# Editing a minibinder against ribosomal protein bS16

The target is bS16, a protein of the bacterial small ribosomal subunit: MVKIRLKRVGRRHIPLYRIVVTDSRRARDGKYLEAIGYYNPKTKHLTLNKERVGYWMSKGAQPTDTTKRLIARHTKQTEPQTAQEDLGSARTESEILGG

The starting design is an 82-residue helical minibinder: EHYEPMSDEQRDDISRIMTRLAERHLRRLRRLGLGDRFDDYFDRINERIIRRVRKDYPNVSRDDLDDISMIAFNLAVYRVRQ

Here is the predicted structure of the unmutated complex.
Amino acid sequence: MVKIRLKRVGRRHIPLYRIVVTDSRRARDGKYLEAIGYYNPKTKHLTLNKERVGYWMSKGAQPTDTTKRLIARHTKQTEPQTAQEDLGSARTESEILGG
Amino acid sequence: EHYEPMSDEQRDDISRIMTRLAERHLRRLRRLGLGDRFDDYFDRINERIIRRVRKDYPNVSRDDLDDISMIAFNLAVYRVRQ
């Protein structure tokens, strides 16, 4: 199964996670098929390669709950009106990834 | 959708619980003089938190808990070092 999940950046003191595509059937610890973004939970900064997200989703990749929420948030950031006026203050912590 | 999505409320509960558990472990490490060593305990603390939370949320996937725990650990480090 191909998944989209977080992976720790390998250096100390870096509050940053890669968003990666992995194959769980052939998981090689620490190995991934592609890095498609990163997320900083301290600053909430999020970067995603929208084209690569779309590609892997079209191939049936299964995002974790966390990466699903991050993908949805990134879509709103890049299209602020199309997702209806959102909303940052009207939302609960659950929509902002536990924030 | 093959699996049941985690509700917003459930996600918030798990995240809050995991963050508080991580903070407790990290504060213990700091009291023991290991405040420079938080990263050395990353895997051990996350594993303990995941096992603890799975008792209360047995239907949440391991991959979901892994991601939430990693984020909770990082937020806990930030809070403990403030």
């Amino acid at each position: 199964m191909v998944k989209i999940r977080l992976k720790r950046v390998g250096r100390r003191h870096i509050p940053l996670y890669r968003i990666v595509v992995t194959d769980s059937r052939r998981a090689r610890d620490g190995k991934y098929l592609e890095a498609i973004g990163y997320y900083n939970p301290k600053t909430k900064h999020l970067t995603l390669n929208k084209e690569r997200v779309g590609y892997w989703m079209s191939k049936g990749a299964q995002p974790t709950d966390t990466t699903k929420r991050l993908i949805a948030r990134h879509t709103k950031q890049t299209e602020p009106q199309t997702a209806q006026e959102d909303l940052g203050s009207a939302r609960t912590e659950s929509e902002i990834l536990g924030g | 959708e093959h699996y049941e999505p985690m509700s917003d409320e459930q996600r918030d509960d798990i995240s809050r619980i995991m963050t508080r558990l991580a903070e407790r472990h990290l504060r213990r490490l700091r009291r023991l003089g290991l405040g420079d060593r938080f990263d050395d305990y990353f895997d051990r603390i996350n594993e303990r938190i995941i096992r603890r939370v799975r008792k209360d949320y047995p239907n949440v996937s391991r991959d979901d808990l892994d991601d939430i725990s990693m984020i909770a650990f990082n937020l806990a480090v930030y809070r403990v070092r403030q």

The site is largely basic. The target's strands present Lys3, Arg5 and Arg8 along with Leu6 and Tyr17, its loops add Arg12, His13, Pro15, Pro41, Lys42 and Thr64, and a helix brings in Asp65, Thr66 and Arg69. The binder lays its aspartate-rich third helix across the strands, while its first helix meets the target's helix and its second reaches Arg8.

All structures and effects on binding here are computed, not measured. Each mutant is compared with the parent, meaning the best design up to that point.

## Asn74Asp

According to the structural model, Asn74Asp greatly increases binding. Asn74, on the binder's third helix, only rests against the target's Tyr17. With a shift in pose, the aspartate forms a salt bridge with the target's Arg8, hydrogen bonds to Tyr17 and packs against Pro15. The gain probably comes from adding a complementary charge with almost no change in size. This mutant becomes the parent.

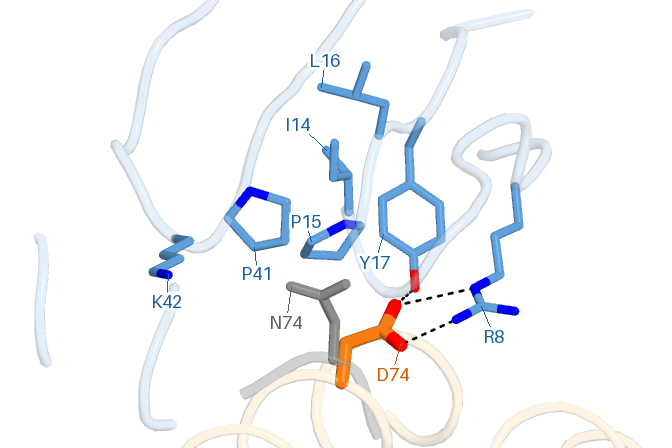
Asn74Asp near the target's Arg8, Pro15 and Tyr17, with the old side chain in gray, the new one in orange and target residues in blue. The close-ups each come from a single predicted structure, whose polar contacts are dashed; the description keeps to bonds found in a majority of the models.

## Arg11His

Judged against the parent, Arg11His confers much weaker predicted binding. From the binder's first helix, Arg11 makes a salt bridge with the target's Asp65 and a hydrogen bond to Thr66, despite lying near the like-charged Arg69. Histidine keeps the hydrogen bond and still touches Arg69, but the salt bridge goes and the pose moves. Being shorter and mostly neutral, it seems a poor partner for Asp65.

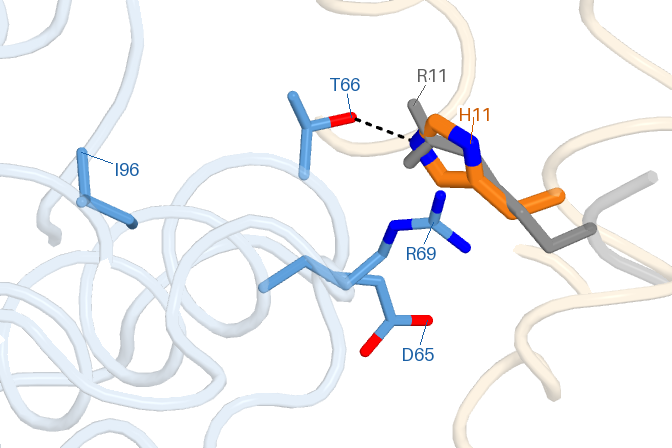
Arg11His with the target's Asp65, Thr66 and Arg69.

## Asp67Phe

The Asp67Phe mutant is dropped, as it is expected to bind far worse. Asp67, on the binder's third helix, sits against the target's Leu6, Thr64 and Thr66, hydrogen bonding to Thr64 and the Leu6 backbone. With phenylalanine there is no reliable placement of the binder. A ring cannot make those bonds, which is the likely reason.

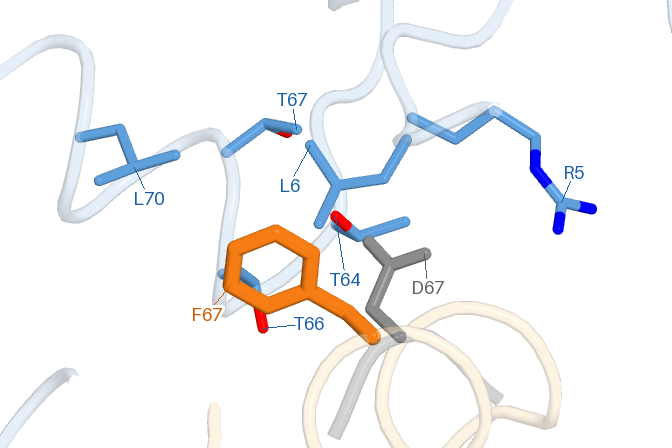
Asp67Phe overlaid on the parent's pose, beside the target's Leu6, Thr64 and Thr66.

## Met70Phe

In the model, Met70Phe sharply decreases binding. The binder's Met70, a turn further along, lies on the target's Leu6 and Tyr17. Phenylalanine retains the Tyr17 packing and the hydrogen bond from its own backbone, but loses Leu6. Elsewhere, binder Asp64 stops packing on target Asp65, and binder Tyr78 leaves target Lys42. A rigid ring apparently fits less well than a flexible chain.

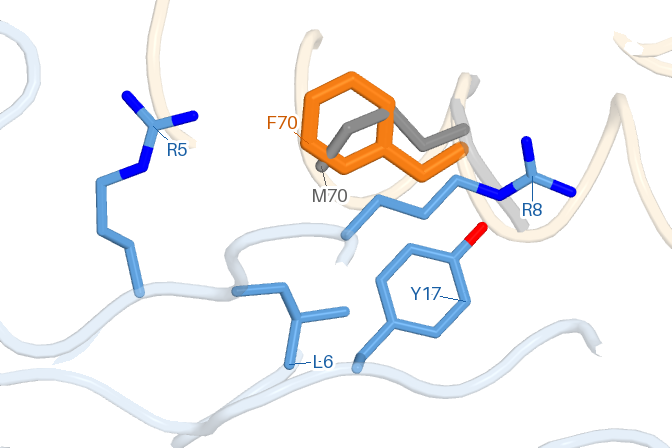
Met70Phe with the target's Leu6 and Tyr17.

## Asp67Trp/Arg81Gln

Relative to the parent, Asp67Trp/Arg81Gln gives far poorer computed binding. Tryptophan replaces the carboxylate that bonds to the target's Leu6 and Thr64, and glutamine shortens the side chain that reaches the target's His13. The complex has no dependable pose. The phenylalanine result suggests that the edit at 67 could be enough, but the two effects cannot be separated.

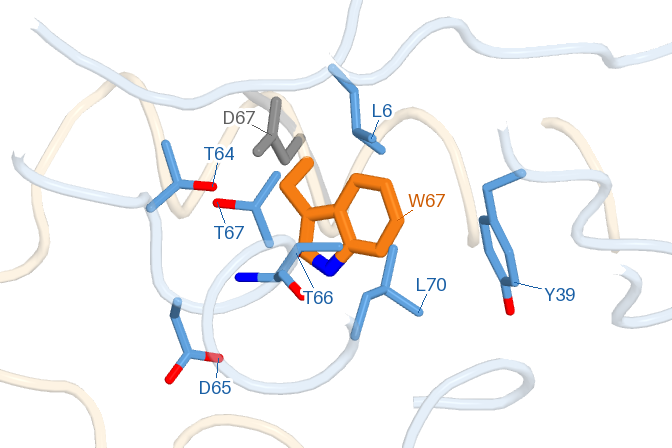
Asp67Trp overlaid on the parent's pose, near the target's Leu6, Thr64 and Thr66.

## Arg81His

The Arg81His mutant is predicted to bind much worse and is set aside. Arg81, at the end of the binder's third helix, packs against the target's His13 and hydrogen bonds to it. Histidine finds no lasting partner, and the pose shifts. Arginine's reach appears to secure this end of the interface.

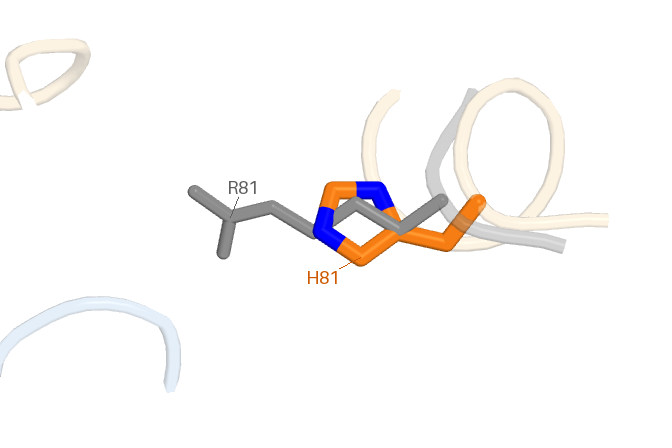
Arg81His with the parent overlaid on the new pose, and no target residue near enough to draw.

## Asp64Asn/Asp67Ser

The model has Asp64Asn/Asp67Ser reducing binding severely. The binder's Asp64 normally lies against the target's Asp65 and hydrogen bonds to its backbone, next to the bonds made by binder Asp67. Both replacements are polar, yet the binder is no longer placed with confidence. Lost charge or serine's shorter reach may be responsible, though neither edit is isolated.

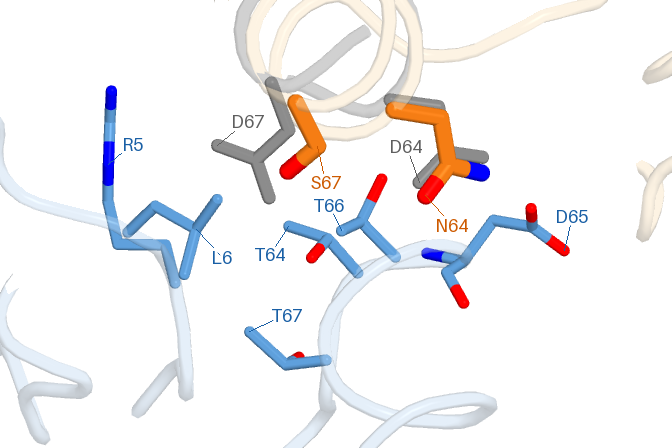
Asp64Asn/Asp67Ser overlaid on the parent's pose, with the target's Leu6, Thr64, Asp65 and Thr66.

## Asp8Tyr/Met70Arg

Compared with the parent, Asp8Tyr/Met70Arg confers greatly diminished binding in the prediction. Tyrosine removes the charge that pairs the binder's first helix with the target's Arg69. Arginine puts a positive charge where methionine covers the target's Leu6 and Tyr17, on an already basic face. No convincing pose emerges, and either edit could be the cause.

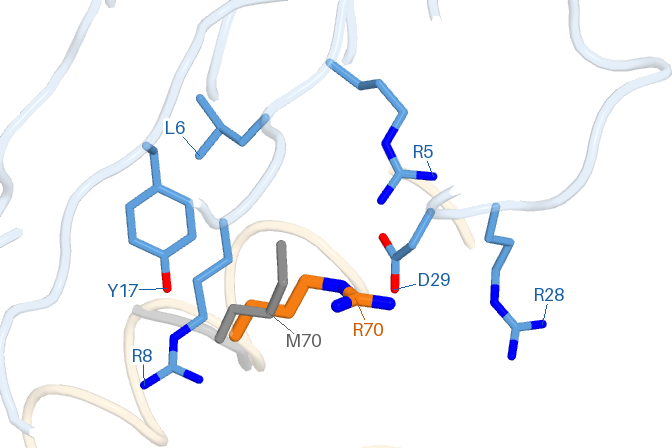
Met70Arg among the target's Arg5, Leu6, Arg8 and Tyr17.

## Met6His/Asp67Val

The Met6His/Asp67Val mutant is discarded, with far weaker modelled binding. Met6, in the loop before the binder's first helix, packs on the target's Asp65 and bonds through its backbone to Arg69. Valine at 67 is near aspartate in size, but its side chain cannot hydrogen bond. The pose is uncertain, as with the earlier edits at 67, so this says little about His6 itself.

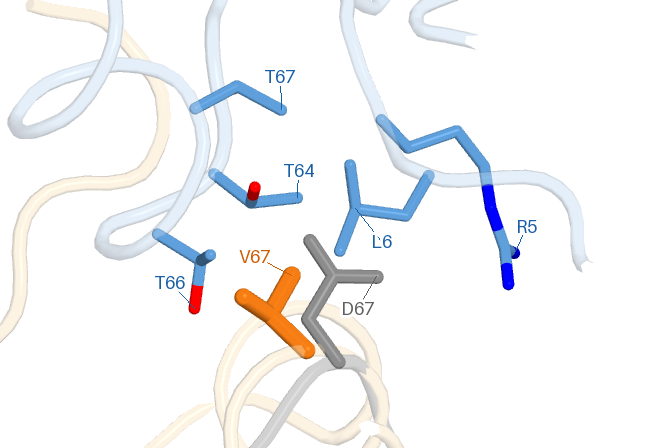
Asp67Val overlaid on the parent's pose, beside the target's Leu6, Thr64 and Thr66.

## Asp8Pro

According to the model, Asp8Pro decreases binding. The binder's Asp8 forms a salt bridge with the target's Arg69, whereas proline only grazes that residue. Proline is often tolerated at the start of a helix, so the missing charge is the simpler explanation.

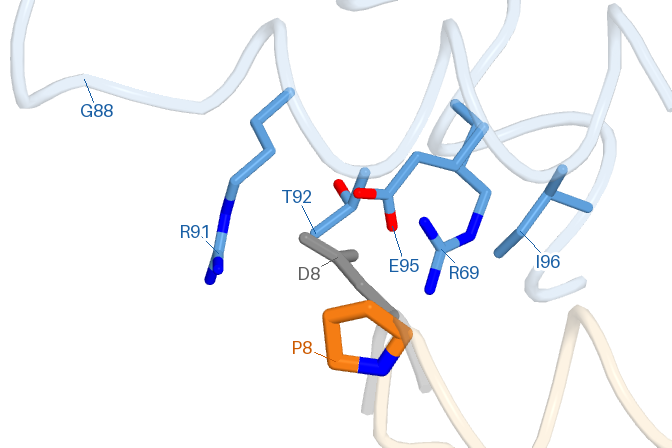
Asp8Pro with the target's Arg69 and nearby Arg91, Thr92 and Glu95.

## Phe38Tyr/Tyr78Met

Judged against the parent, Phe38Tyr/Tyr78Met confers improved predicted binding. Position 38, on the binder's second helix, has no consistent contact with the target as either residue. At 78, on the third helix, methionine packs against the target's Lys42 just as tyrosine does. The contacts do not explain the gain, and neither edit can take sole credit. Both are carried into the new parent.

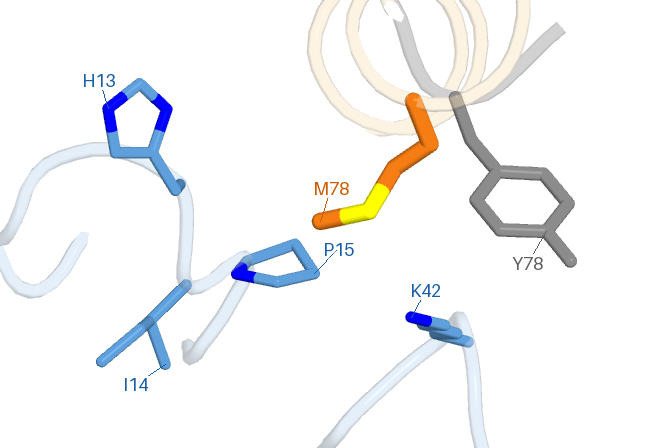
Tyr78Met with the target's His13, Pro15 and Lys42.

## Ile49Leu

The Ile49Leu mutant shows no real gain or loss in computed binding. Neither side chain at this position on the binder's second helix stays in touch with the target, so a conservative swap would be expected to matter little. The parent keeps isoleucine.

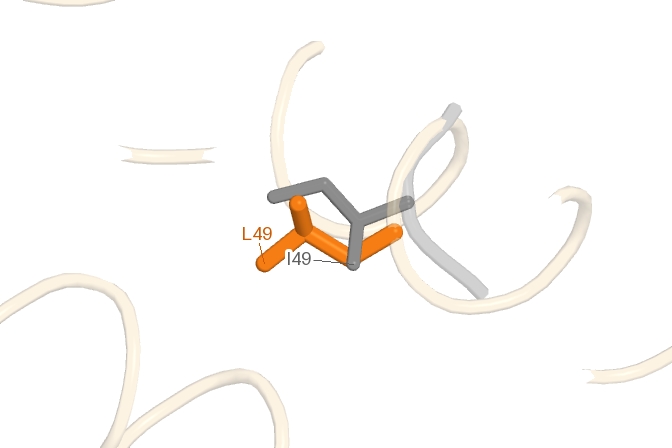
Ile49Leu with the parent overlaid on the new pose, and no target residue within drawing range.

## Thr19Ile/Ile49Leu

In the model, Thr19Ile/Ile49Leu leaves binding essentially unaffected. The added edit makes position 19, on the binder's first helix, more hydrophobic, but like position 49 it has no stable contact with the target before or after. Neither edit is retained.

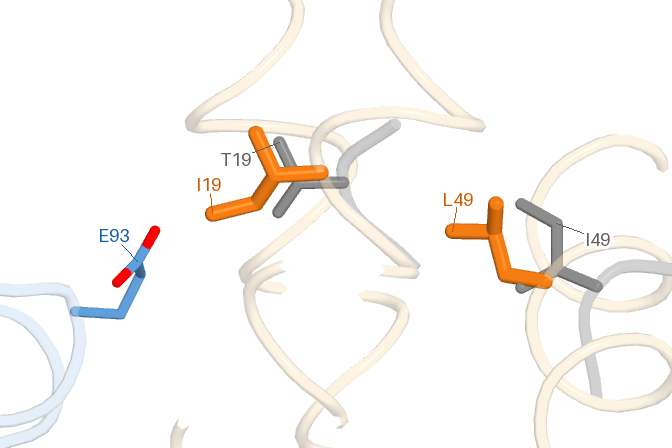
Thr19Ile/Ile49Leu with the target's Glu93.

## Arg11Glu/Met78Gly

Set against the parent, Arg11Glu/Met78Gly gives much poorer predicted binding. Glutamate reverses the charge facing the target's Asp65. Glycine removes the side chain resting on the target's Lys42 and may loosen the binder's third helix. The model settles on no pose it can trust, and both edits could contribute.

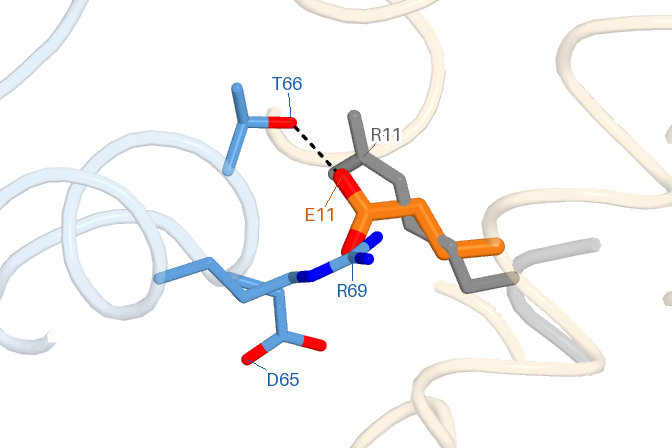
Arg11Glu with the target's Asp65, Thr66 and Arg69.

## Asp63Ala

The Asp63Ala mutant is expected to bind worse and is dropped. Asp63, near the start of the binder's third helix, forms salt bridges with the target's Lys3 and Arg5. Alanine merely brushes these and Thr64. It gives up both size and charge, and either might matter.

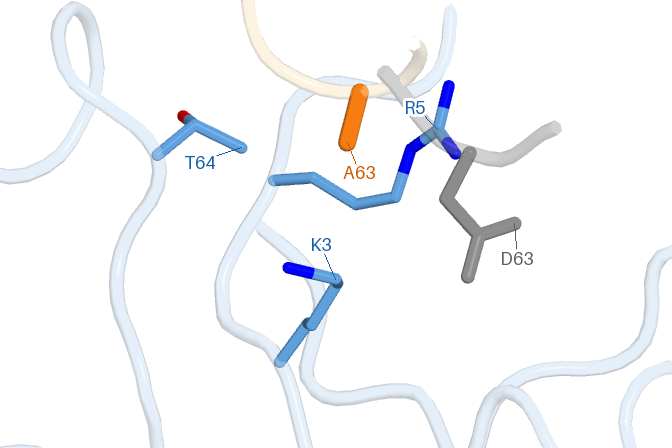
Asp63Ala with the target's Lys3, Arg5 and Thr64.

## Arg11Gln

The structural model has Arg11Gln lowering binding a great deal. Glutamine touches the target's Asp65 and hydrogen bonds to Arg69, but lacks arginine's salt bridge to Asp65 and its bond to Thr66. New contacts nearby, including a salt bridge from binder Asp12 to target Arg69, do not compensate. Histidine and glutamine both ease the like-charge clash and both lose the Asp65 salt bridge, which suggests that the bridge matters more.

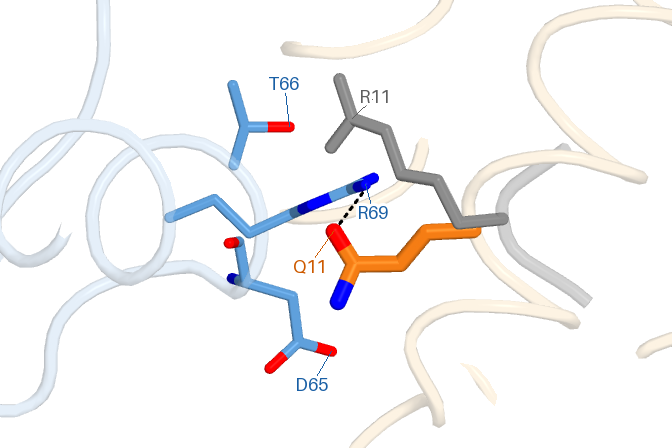
Arg11Gln with the target's Asp65, Thr66 and Arg69.

## Asp64Glu/Asp67Ser

Relative to the parent, Asp64Glu/Asp67Ser confers far weaker modelled binding. This time binder position 64 keeps its charge, on a longer side chain beside the target's Asp65, yet the pose is again unresolved. Ser67, shared with the earlier pair, is the natural suspect, although both replacements at 64 might also be harmful.

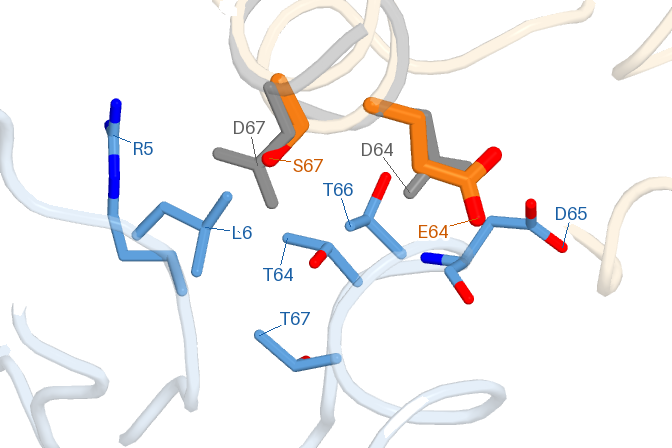
Asp64Glu/Asp67Ser overlaid on the parent's pose, with the target's Leu6, Thr64, Asp65 and Thr66.

## Asp63Asn

The Asp63Asn mutant is passed over, being predicted to bind worse. Asparagine nearly matches aspartate in shape, yet it loses the salt bridges to the target's Lys3 and Arg5 and, like alanine, makes only glancing contact with them and Thr64. Together the two mutants point to charge as the requirement.

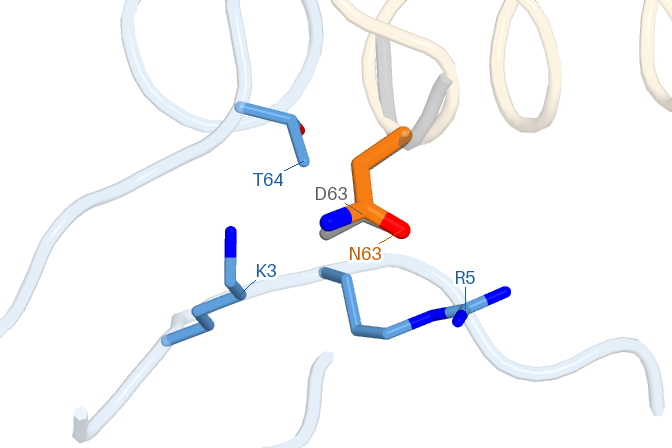
Asp63Asn with the target's Lys3, Arg5 and Thr64.

## What this target wants from a binder

The best design carries Phe38Tyr/Asn74Asp/Tyr78Met and is predicted to bind far better than the starting design, with a confidently modelled interface: EHYEPMSDEQRDDISRIMTRLAERHLRRLRRLGLGDRYDDYFDRINERIIRRVRKDYPNVSRDDLDDISMIAFDLAVMRVRQ

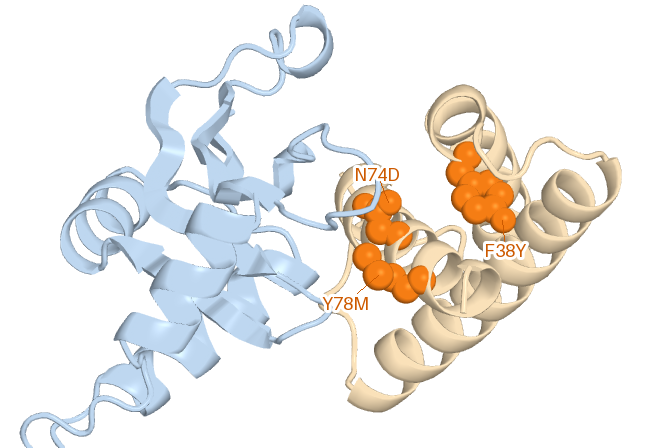
The final complex, with the target in pale blue, the binder in pale orange and side chains that differ from the start as orange spheres.

The predictions favor carboxylates placed against the target's basic residues. Binder Asp74 pairs with Arg8 and brings the largest predicted gain, Asp63 pairs with Lys3 and Arg5, and Asp8 with Arg69. At 63 and 74, aspartate outperforms its neutral amide. Binder Asp39 and Asp66 also pair with Arg8 and Arg5 respectively, though neither is tested. Binder Asp67 appears to be an anchor, bonding to the target's Thr64 and Leu6 backbone, and every mutant that replaces it loses a defined pose.

Between these charges, the models favor flexible methionine at binder position 70, over the target's Leu6 and Tyr17. Binder Ile71, Leu75 and Met78 extend the packing toward the target's Pro41 and Lys42, although the advantage of Met78 is seen only together with Tyr38. At the edges the preference is for long arginines, with binder Arg11 reaching the target's Asp65 and Thr66, and binder Arg81 reaching His13.

The predictions argue against replacing Asp67, removing the charge at 8 or 63, shortening either arginine, or putting a rigid ring at 70. The hydrophobic swaps tried at 19 and 49, which lack steady target contacts, make little computed difference.